Designing a minibinder against a bacterial S-adenosylhomocysteine hydrolase

The target, a bacterial S-adenosylhomocysteine hydrolase or one domain of it, has this sequence: MKNSKTLTTRVTERIARKRAKVLIREDFTDLGGYDQVGRILQALVRDGKLIKIGYGLYAKTRISTLNGSTVPAAPLPTLAKEALKRLGVSITPTRAEIDYQQGRSTQVPTGRLIGIQKRFNRKISFKEATINYELNTRQVPY

The starting binder, 63 residues long, has this one: MKLKVYLKEKGKEELIEEGDDLMEAAEYLTGEEINPIIVEYGDYELELKREGDFANVIIRKRQ

Computed backbone of the complex, before any changes:
Amino acid sequence: MKNSKTLTTRVTERIARKRAKVLIREDFTDLGGYDQVGRILQALVRDGKLIKIGYGLYAKTRISTLNGSTVPAAPLPTLAKEALKRLGVSITPTRAEIDYQQGRSTQVPTGRLIGIQKRFNRKISFKEATINYELNTRQVPY
Amino acid sequence: MKLKVYLKEKGKEELIEEGDDLMEAAEYLTGEEINPIIVEYGDYELELKREGDFANVIIRKRQ
């Protein structure tokens, strides 16, 4: 079936062209109305084409070769850091990350705690995993 | 030599990352408390399991 491009098609093509794994609402403001685009993004989440990781925050998926399930295209901490950068939030190392990198600890941080330079409270999560923040106003940003 | 990071489940495995940083490998433990991450590095196999915000690492020599 041939048709003129729908808003859904334009949104989907925009997502496919972007190299970024995280998508924010500002990526689509030129394509359609806020509520209409929002409904399309939610439909893509329902179809397993995207995941939602926070308010106005979405991420690309991949299919696991282990079991065929839809999983995030990258680990949640990686996606969260990309989202924070897109939102203008400076990321710093956590104390645990500094200790590990400098050999003072053998415990390997998982990245679920992300250092930030200024207060930021938007929840970033997927399934059972939630990102927590460490406020480090004295640390040099990444 | 790079770290090769695998998810393993019921005799199947998927290479999910190659890199130089064990912290990057540990990020894959997000939400995966019962599915350990296996990292191959030269003659060693590292099994990573999440406890809280950290990965516990069990090191085994492959040969």

The site on the target includes helical surfaces around Pro77 and Tyr100, a strand and loop from Arg62 to Asn67, and loops around Val108 and Lys127. The binder meets it with a helix, several strands and their connecting loops. All structures and binding effects here are computed, and none has been measured. Each variant is compared with its parent, the best design so far, and substitutions always refer to the binder.

What does Tyr28→Phe do to a helix residue that rests against target Pro75? Predicted affinity is essentially unchanged, and the parent stays. Phenylalanine covers the same proline, which suggests that the ring makes this contact and the hydroxyl adds little.

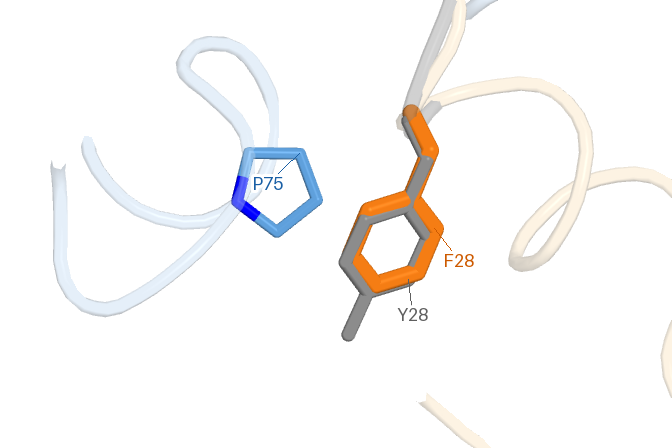
Tyr28→Phe beside target Pro75, with the old side chain in gray, the new one in orange and target residues in blue. In every panel, a dashed line is a polar contact in that particular model; the description keeps to bonds found in a majority of the models.

What about Thr30→Ala, at the end of the same helix, where threonine touches target Pro77? Predicted affinity rises, and this variant becomes the parent. Ala30 keeps Pro77 and also meets target Arg112, to which its backbone forms a hydrogen bond. The binder's Glu32 and Glu33 gain contacts with target Arg112 and Lys127, respectively, although Lys12 and Leu29 lose theirs. The smaller side chain may let the helix end and the following loop settle more favorably against the target.

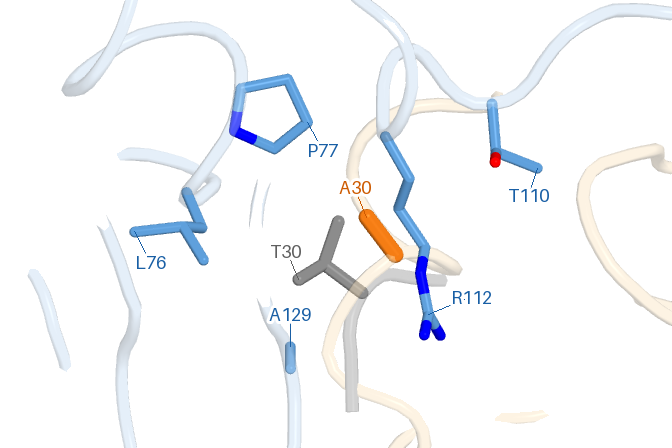
Thr30→Ala near target Pro77, Thr110 and Arg112.

How do the strand substitutions Glu13→Tyr, Phe54→Tyr and Ala55→Ser fare together? Glu13 only grazes target Leu66. Phe54 lies against target Ala96, Gln107, Val108 and Pro109, and Ala55 pairs backbone to backbone with Val108. The combination is predicted to be very harmful. Ser55 keeps the pairing and adds a hydrogen bond, but Tyr54 loses Val108. A hydroxyl may suit this largely nonpolar patch poorly, though the blame cannot be placed on one substitution.

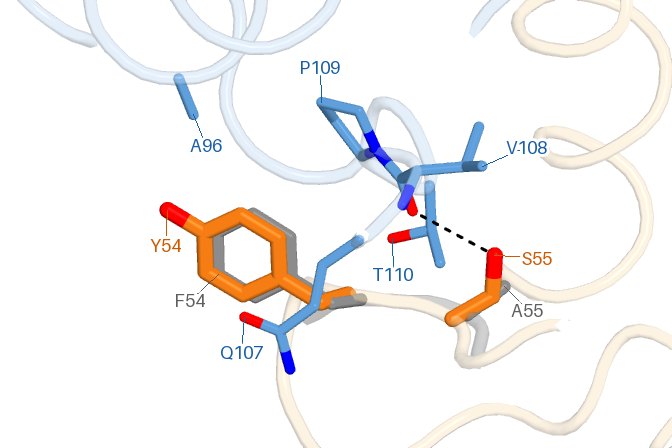
Phe54→Tyr and Ala55→Ser near target Ala96, Gln107, Val108 and Pro109.

What happens with Met23→Asn, Asp53→Tyr and Ala55→Ile? From the helix, Met23 reaches target Glu97, Tyr100, Gln101, Val108 and Pro109. The loop residue Asp53 bonds through its backbone to target Thr110 and forms a salt bridge with Arg112, while Ala55 pairs with Val108. Predicted affinity falls steeply, and no reliable bound arrangement emerges. Losing methionine's long nonpolar chain, removing the charge or crowding the paired backbones could each be responsible.

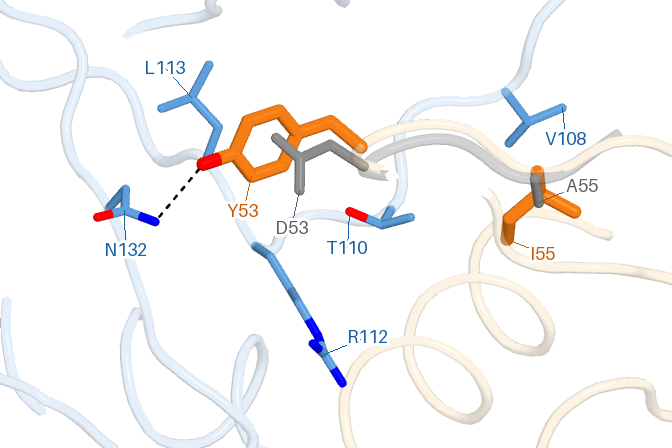
Asp53→Tyr and Ala55→Ile near target Val108, Thr110 and Arg112.

Where do Glu27→Ala, Ala30→Thr and Glu33→Lys lead? The helix residue Glu27 touches target Pro75 and Pro77, hydrogen bonds to Thr78 and forms a salt bridge with Lys81. Ala30 meets target Pro77 and Arg112, and Glu33, in the loop, pairs with target Lys127. The set is predicted to be harmless but no better, so the parent stays. Ala27 keeps only the prolines, Thr30 lacks the backbone bond to Arg112, and Lys33 finds no steady partner. These losses cost surprisingly little, perhaps because exposed polar pairs gain little over contact with water.

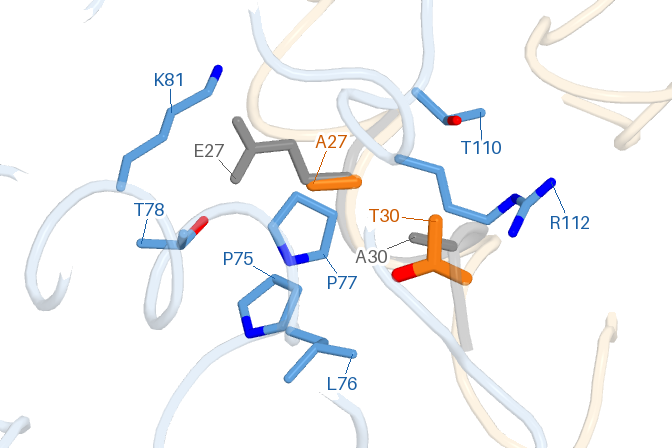
Glu27→Ala and Ala30→Thr near target Pro75, Pro77, Thr78, Lys81 and Arg112.

What is the effect of Glu32→Pro, at a loop position that forms a salt bridge with target Arg112? Predicted affinity holds about level, and the substitution is not kept. Proline lies against target Phe126, Lys127, Glu128 and Ala129, while the binder's Met23 and Ala26 lose touch with target Val108. The new packing may roughly repay what is given up.

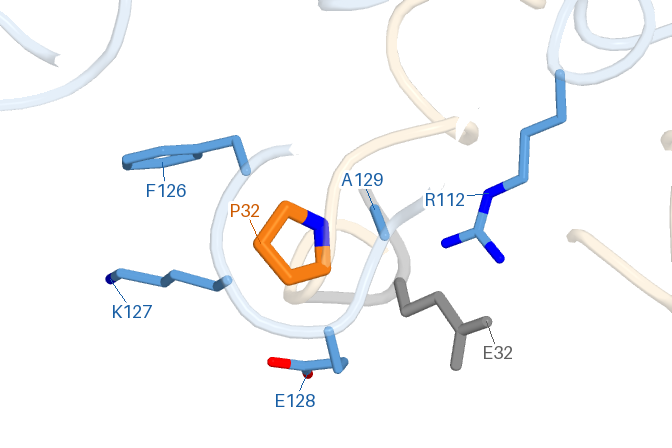
Glu32→Pro near target Arg112 and the loop from Phe126 to Ala129.

Now consider Glu32→Phe, Arg50→Pro and Ala55→Tyr. Glu32 pairs with target Arg112, the strand residue Arg50 sits near that same positive charge, and Ala55 bonds to the backbone of target Val108. What results? The variant is predicted to destabilize the complex severely, and its position on the target becomes uncertain. Proline lacks the amide hydrogen used in strand pairing, and tyrosine may be too large at position 55. Either could outweigh any relief of charge repulsion.

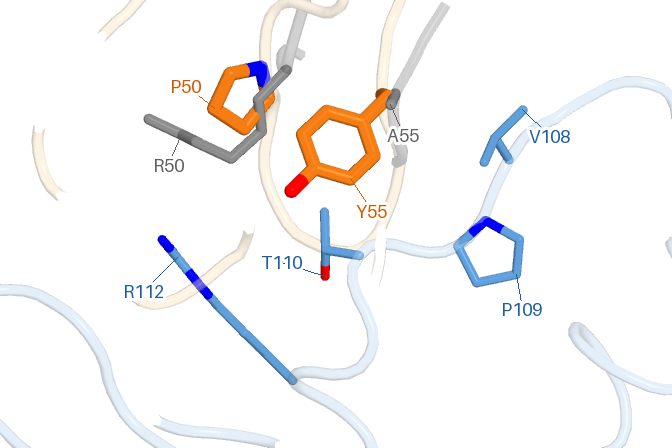
Ala55→Tyr and Arg50→Pro near target Val108, Thr110 and Arg112.

How much does Gly31→Pro matter, in a loop residue that just brushes target Ala129? It is expected to hurt badly. Proline makes the same faint contact, but the binder's Glu33 no longer packs against target Lys127. Glycine allows backbone angles that proline cannot adopt, so the substitution may disturb the loop as it is arranged in this parent.

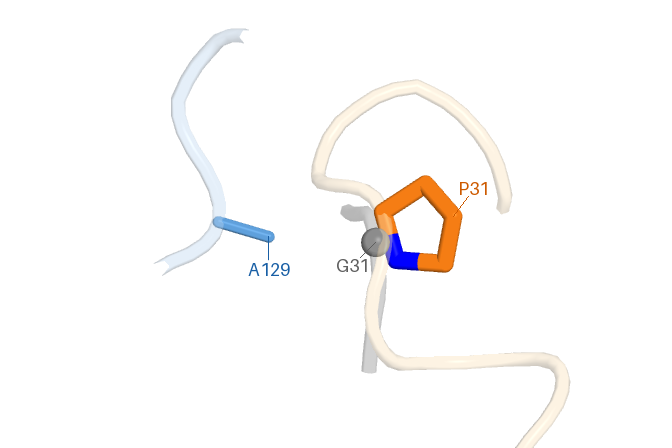
Gly31→Pro beside target Ala129.

What follows from Leu7→Thr, Ala26→Val and Phe54→Leu? Leu7, on the first strand, touches target Leu66. The helix residue Ala26 sits against target Val108 and Thr110, and Phe54 covers the patch around target Pro109. This variant is far inferior by the score and has no dependable docked structure. Two nonpolar side chains shrink while another grows in what may be a tight space, but their effects cannot be separated.

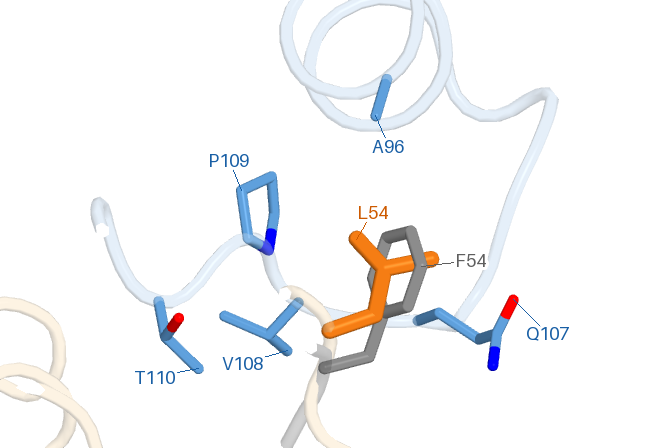
Phe54→Leu near target Ala96, Gln107, Val108 and Pro109.

And Ala30→Arg with Ala55→Ser and Asn56→Tyr? Ala30 lies against target Pro77 and Arg112, Ala55 pairs with target Val108, and its strand neighbor Asn56 hydrogen bonds to target Gln107. Predicted affinity falls sharply, leaving no trustworthy model of the complex. Arginine would bring bulk and positive charge next to Arg112, which is a plausible cause. Still, Asn56 is also lost, and Ser55 has already appeared in one poor variant.

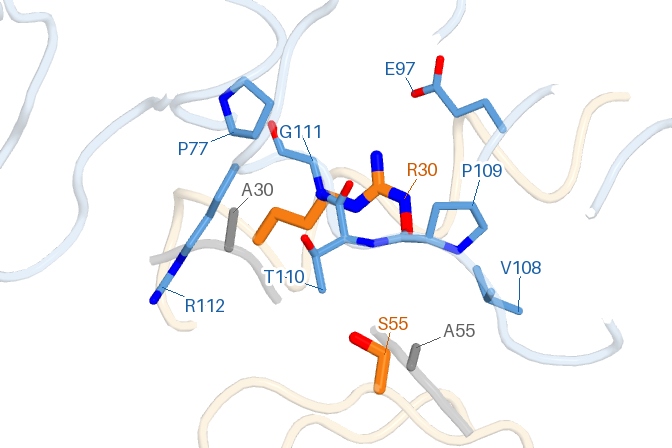
Ala30→Arg and Ala55→Ser near target Pro77, Val108 and Arg112.

What does Leu22→Lys do, where the helix makes only light contact with target Tyr100 and Val108? It is predicted to be strongly harmful. Lysine hydrogen bonds to Tyr100 and packs against Val108, but other binder residues lose contacts: Ala26 with target Val108, Glu27 with the backbone of target Thr78, and Glu32 with target Arg112. A charge in this nonpolar spot may shift the helix, at a cost that the new hydrogen bond does not cover.

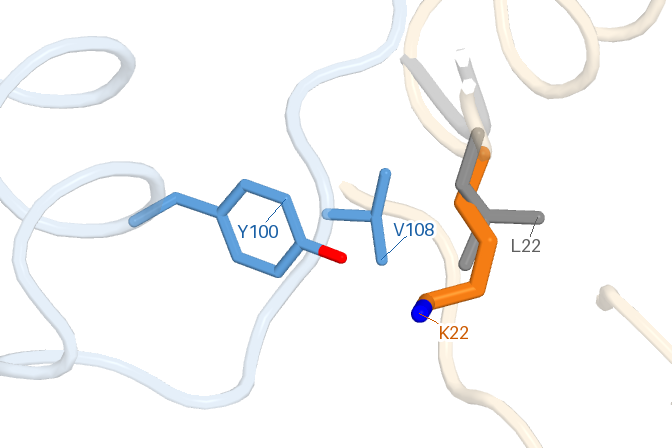
Leu22→Lys beside target Tyr100 and Val108.

What comes of combining Ile16→Val, Glu32→Pro and Glu51→Asp? Of the strand residues, Ile16 skims target Arg62 and Glu51 has no stable partner on the target. Glu32 has its salt bridge to target Arg112. Together they are predicted to stabilize the complex, and all three pass into the new parent. Pro32 rests on target Phe126, Lys127 and Glu128, while Val16 and Asp51 add no contacts. Since proline alone made no clear difference, the gain seems to need at least one of its companions, for reasons the contacts leave open.

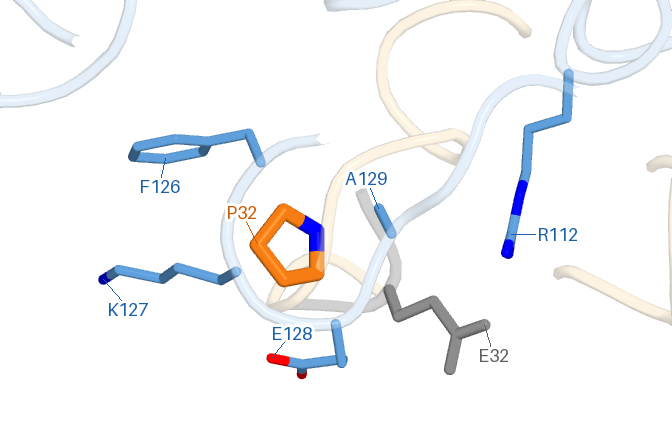
Glu32→Pro near target Arg112, Phe126, Lys127 and Glu128.

How does this parent respond to Glu14→Ala, Leu22→Asn and Arg50→Thr? Glu14, on the second strand, forms a salt bridge with target Arg62, hydrogen bonds to Thr65 and packs against Thr65 and Leu66. Leu22 touches target Val108, and Arg50 remains near target Arg112. The set is expected to hurt greatly, and the binder is no longer placed with confidence. Alanine cannot supply glutamate's polar bonds, and asparagine is another polar replacement for Leu22. Either or both could account for the result.

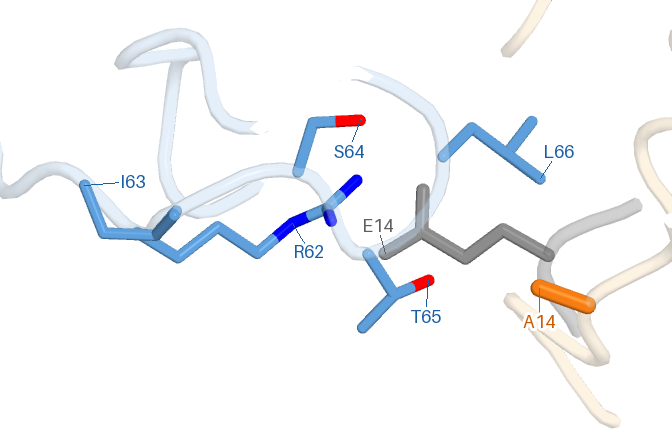
Glu14→Ala near target Arg62, Thr65 and Leu66.

What if Val16→Ile, Ala30→Thr and Pro32→Glu restore three starting residues? Val16 hardly reaches target Arg62, Ala30 touches target Pro77 and Arg112, and Pro32 lies on the target loop from Phe126 to Glu128. Predicted affinity falls a long way. Ile16 and Thr30 keep similar contacts, but Glu32 now sits beside the like charge of target Glu128 without regaining Arg112. Repulsion and lost packing may contribute, as may the threonine, although it was tolerated in another combination.

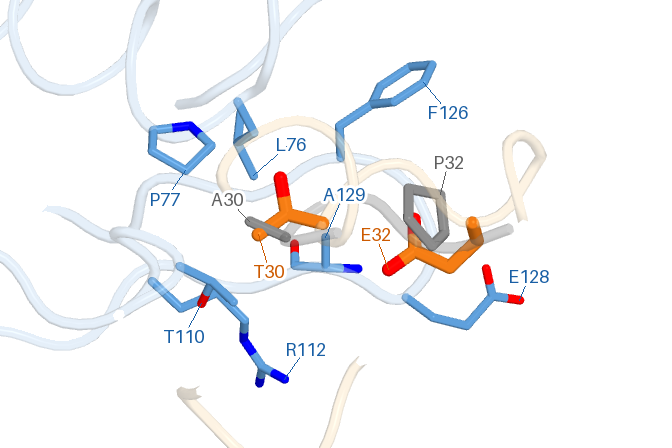
Ala30→Thr and Pro32→Glu near target Pro77, Arg112, Phe126 and Glu128.

What does Gly31→Pro do in the present parent, where the glycine still brushes target Ala129 but is followed by Pro32? This time it is predicted to be harmless, though without benefit, and glycine stays. Pro32 loses target Phe126 and Lys127, while the binder's Asp51 gains a hydrogen bond to target Gln107 and Asp53 a salt bridge to target Arg112. These shifts may offset each other. The cost of this substitution appears to depend on the surrounding sequence.

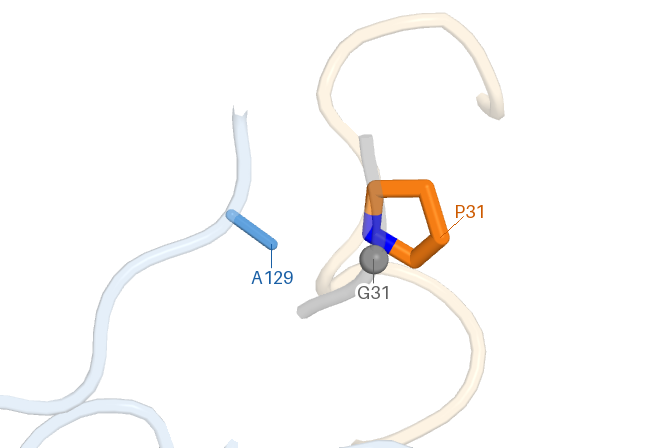
Gly31→Pro next to target Ala129.

What about Val5→Thr, Pro36→Val and Glu40→Arg, all at strand positions with no lasting target contact? The variant is superior by the score and becomes the parent. The new residues make no steady contacts either, and the binder's Leu29 loses target Thr110, so the interface does not explain the gain. Valine suits a strand better than proline does, and the binder's own fold may benefit, but no substitution is tested alone.

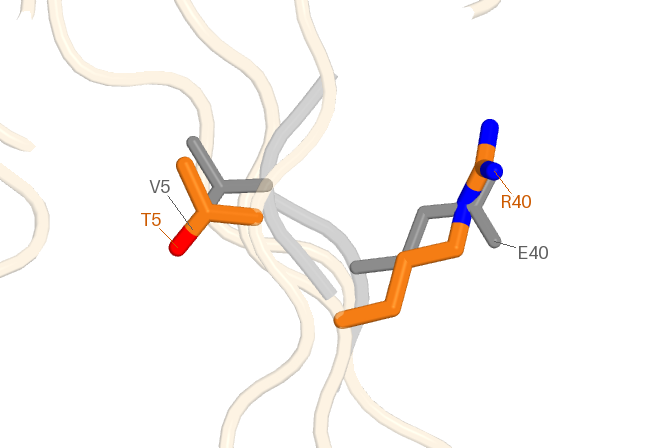
Val5→Thr and Glu40→Arg, with no target residue close enough to be drawn.

That variant is the best overall. It carries Val5→Thr, Ile16→Val, Thr30→Ala, Glu32→Pro, Pro36→Val, Glu40→Arg and Glu51→Asp, and it is far superior to the starting design by the score, with a confidently modelled interface.

Its sequence is: MKLKTYLKEKGKEELVEEGDDLMEAAEYLAGPEINVIIVRYGDYELELKRDGDFANVIIRKRQ

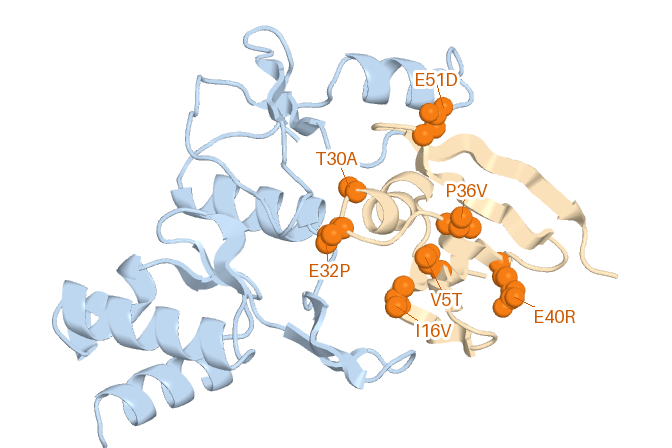
The final complex, with the target in pale blue, the binder in pale orange and side chains that differ from the start as orange spheres.

So what does this target want from a binder? The predictions favor a nonpolar center, with the binder's Leu22, Met23, Ala26 and Phe54 gathered around target Val108 and Pro109. Beside it, the backbones of binder Asp53 and Ala55 pair with target Thr110 and Val108, and binder Asn56 bonds to target Gln107. On one flank, the acidic binder residue Glu14 engages target Arg62 and Thr65. Most of these positions were changed only in groups, so their individual importance is inferred.

Elsewhere, the predictions favor a small alanine at binder position 30, against target Pro77 and Arg112, and proline at 32, alongside Val16 and Asp51. Either tyrosine or phenylalanine serves at 28, and the salt bridges from 27 and 33 appear dispensable in the combination tried. The predictions argue against lysine at 22 and, depending on the parent, proline at 31. With less certainty, they also disfavor shortening Met23 or Glu14, replacing Phe54, putting arginine at 30, and using anything larger than alanine at 26 or 55.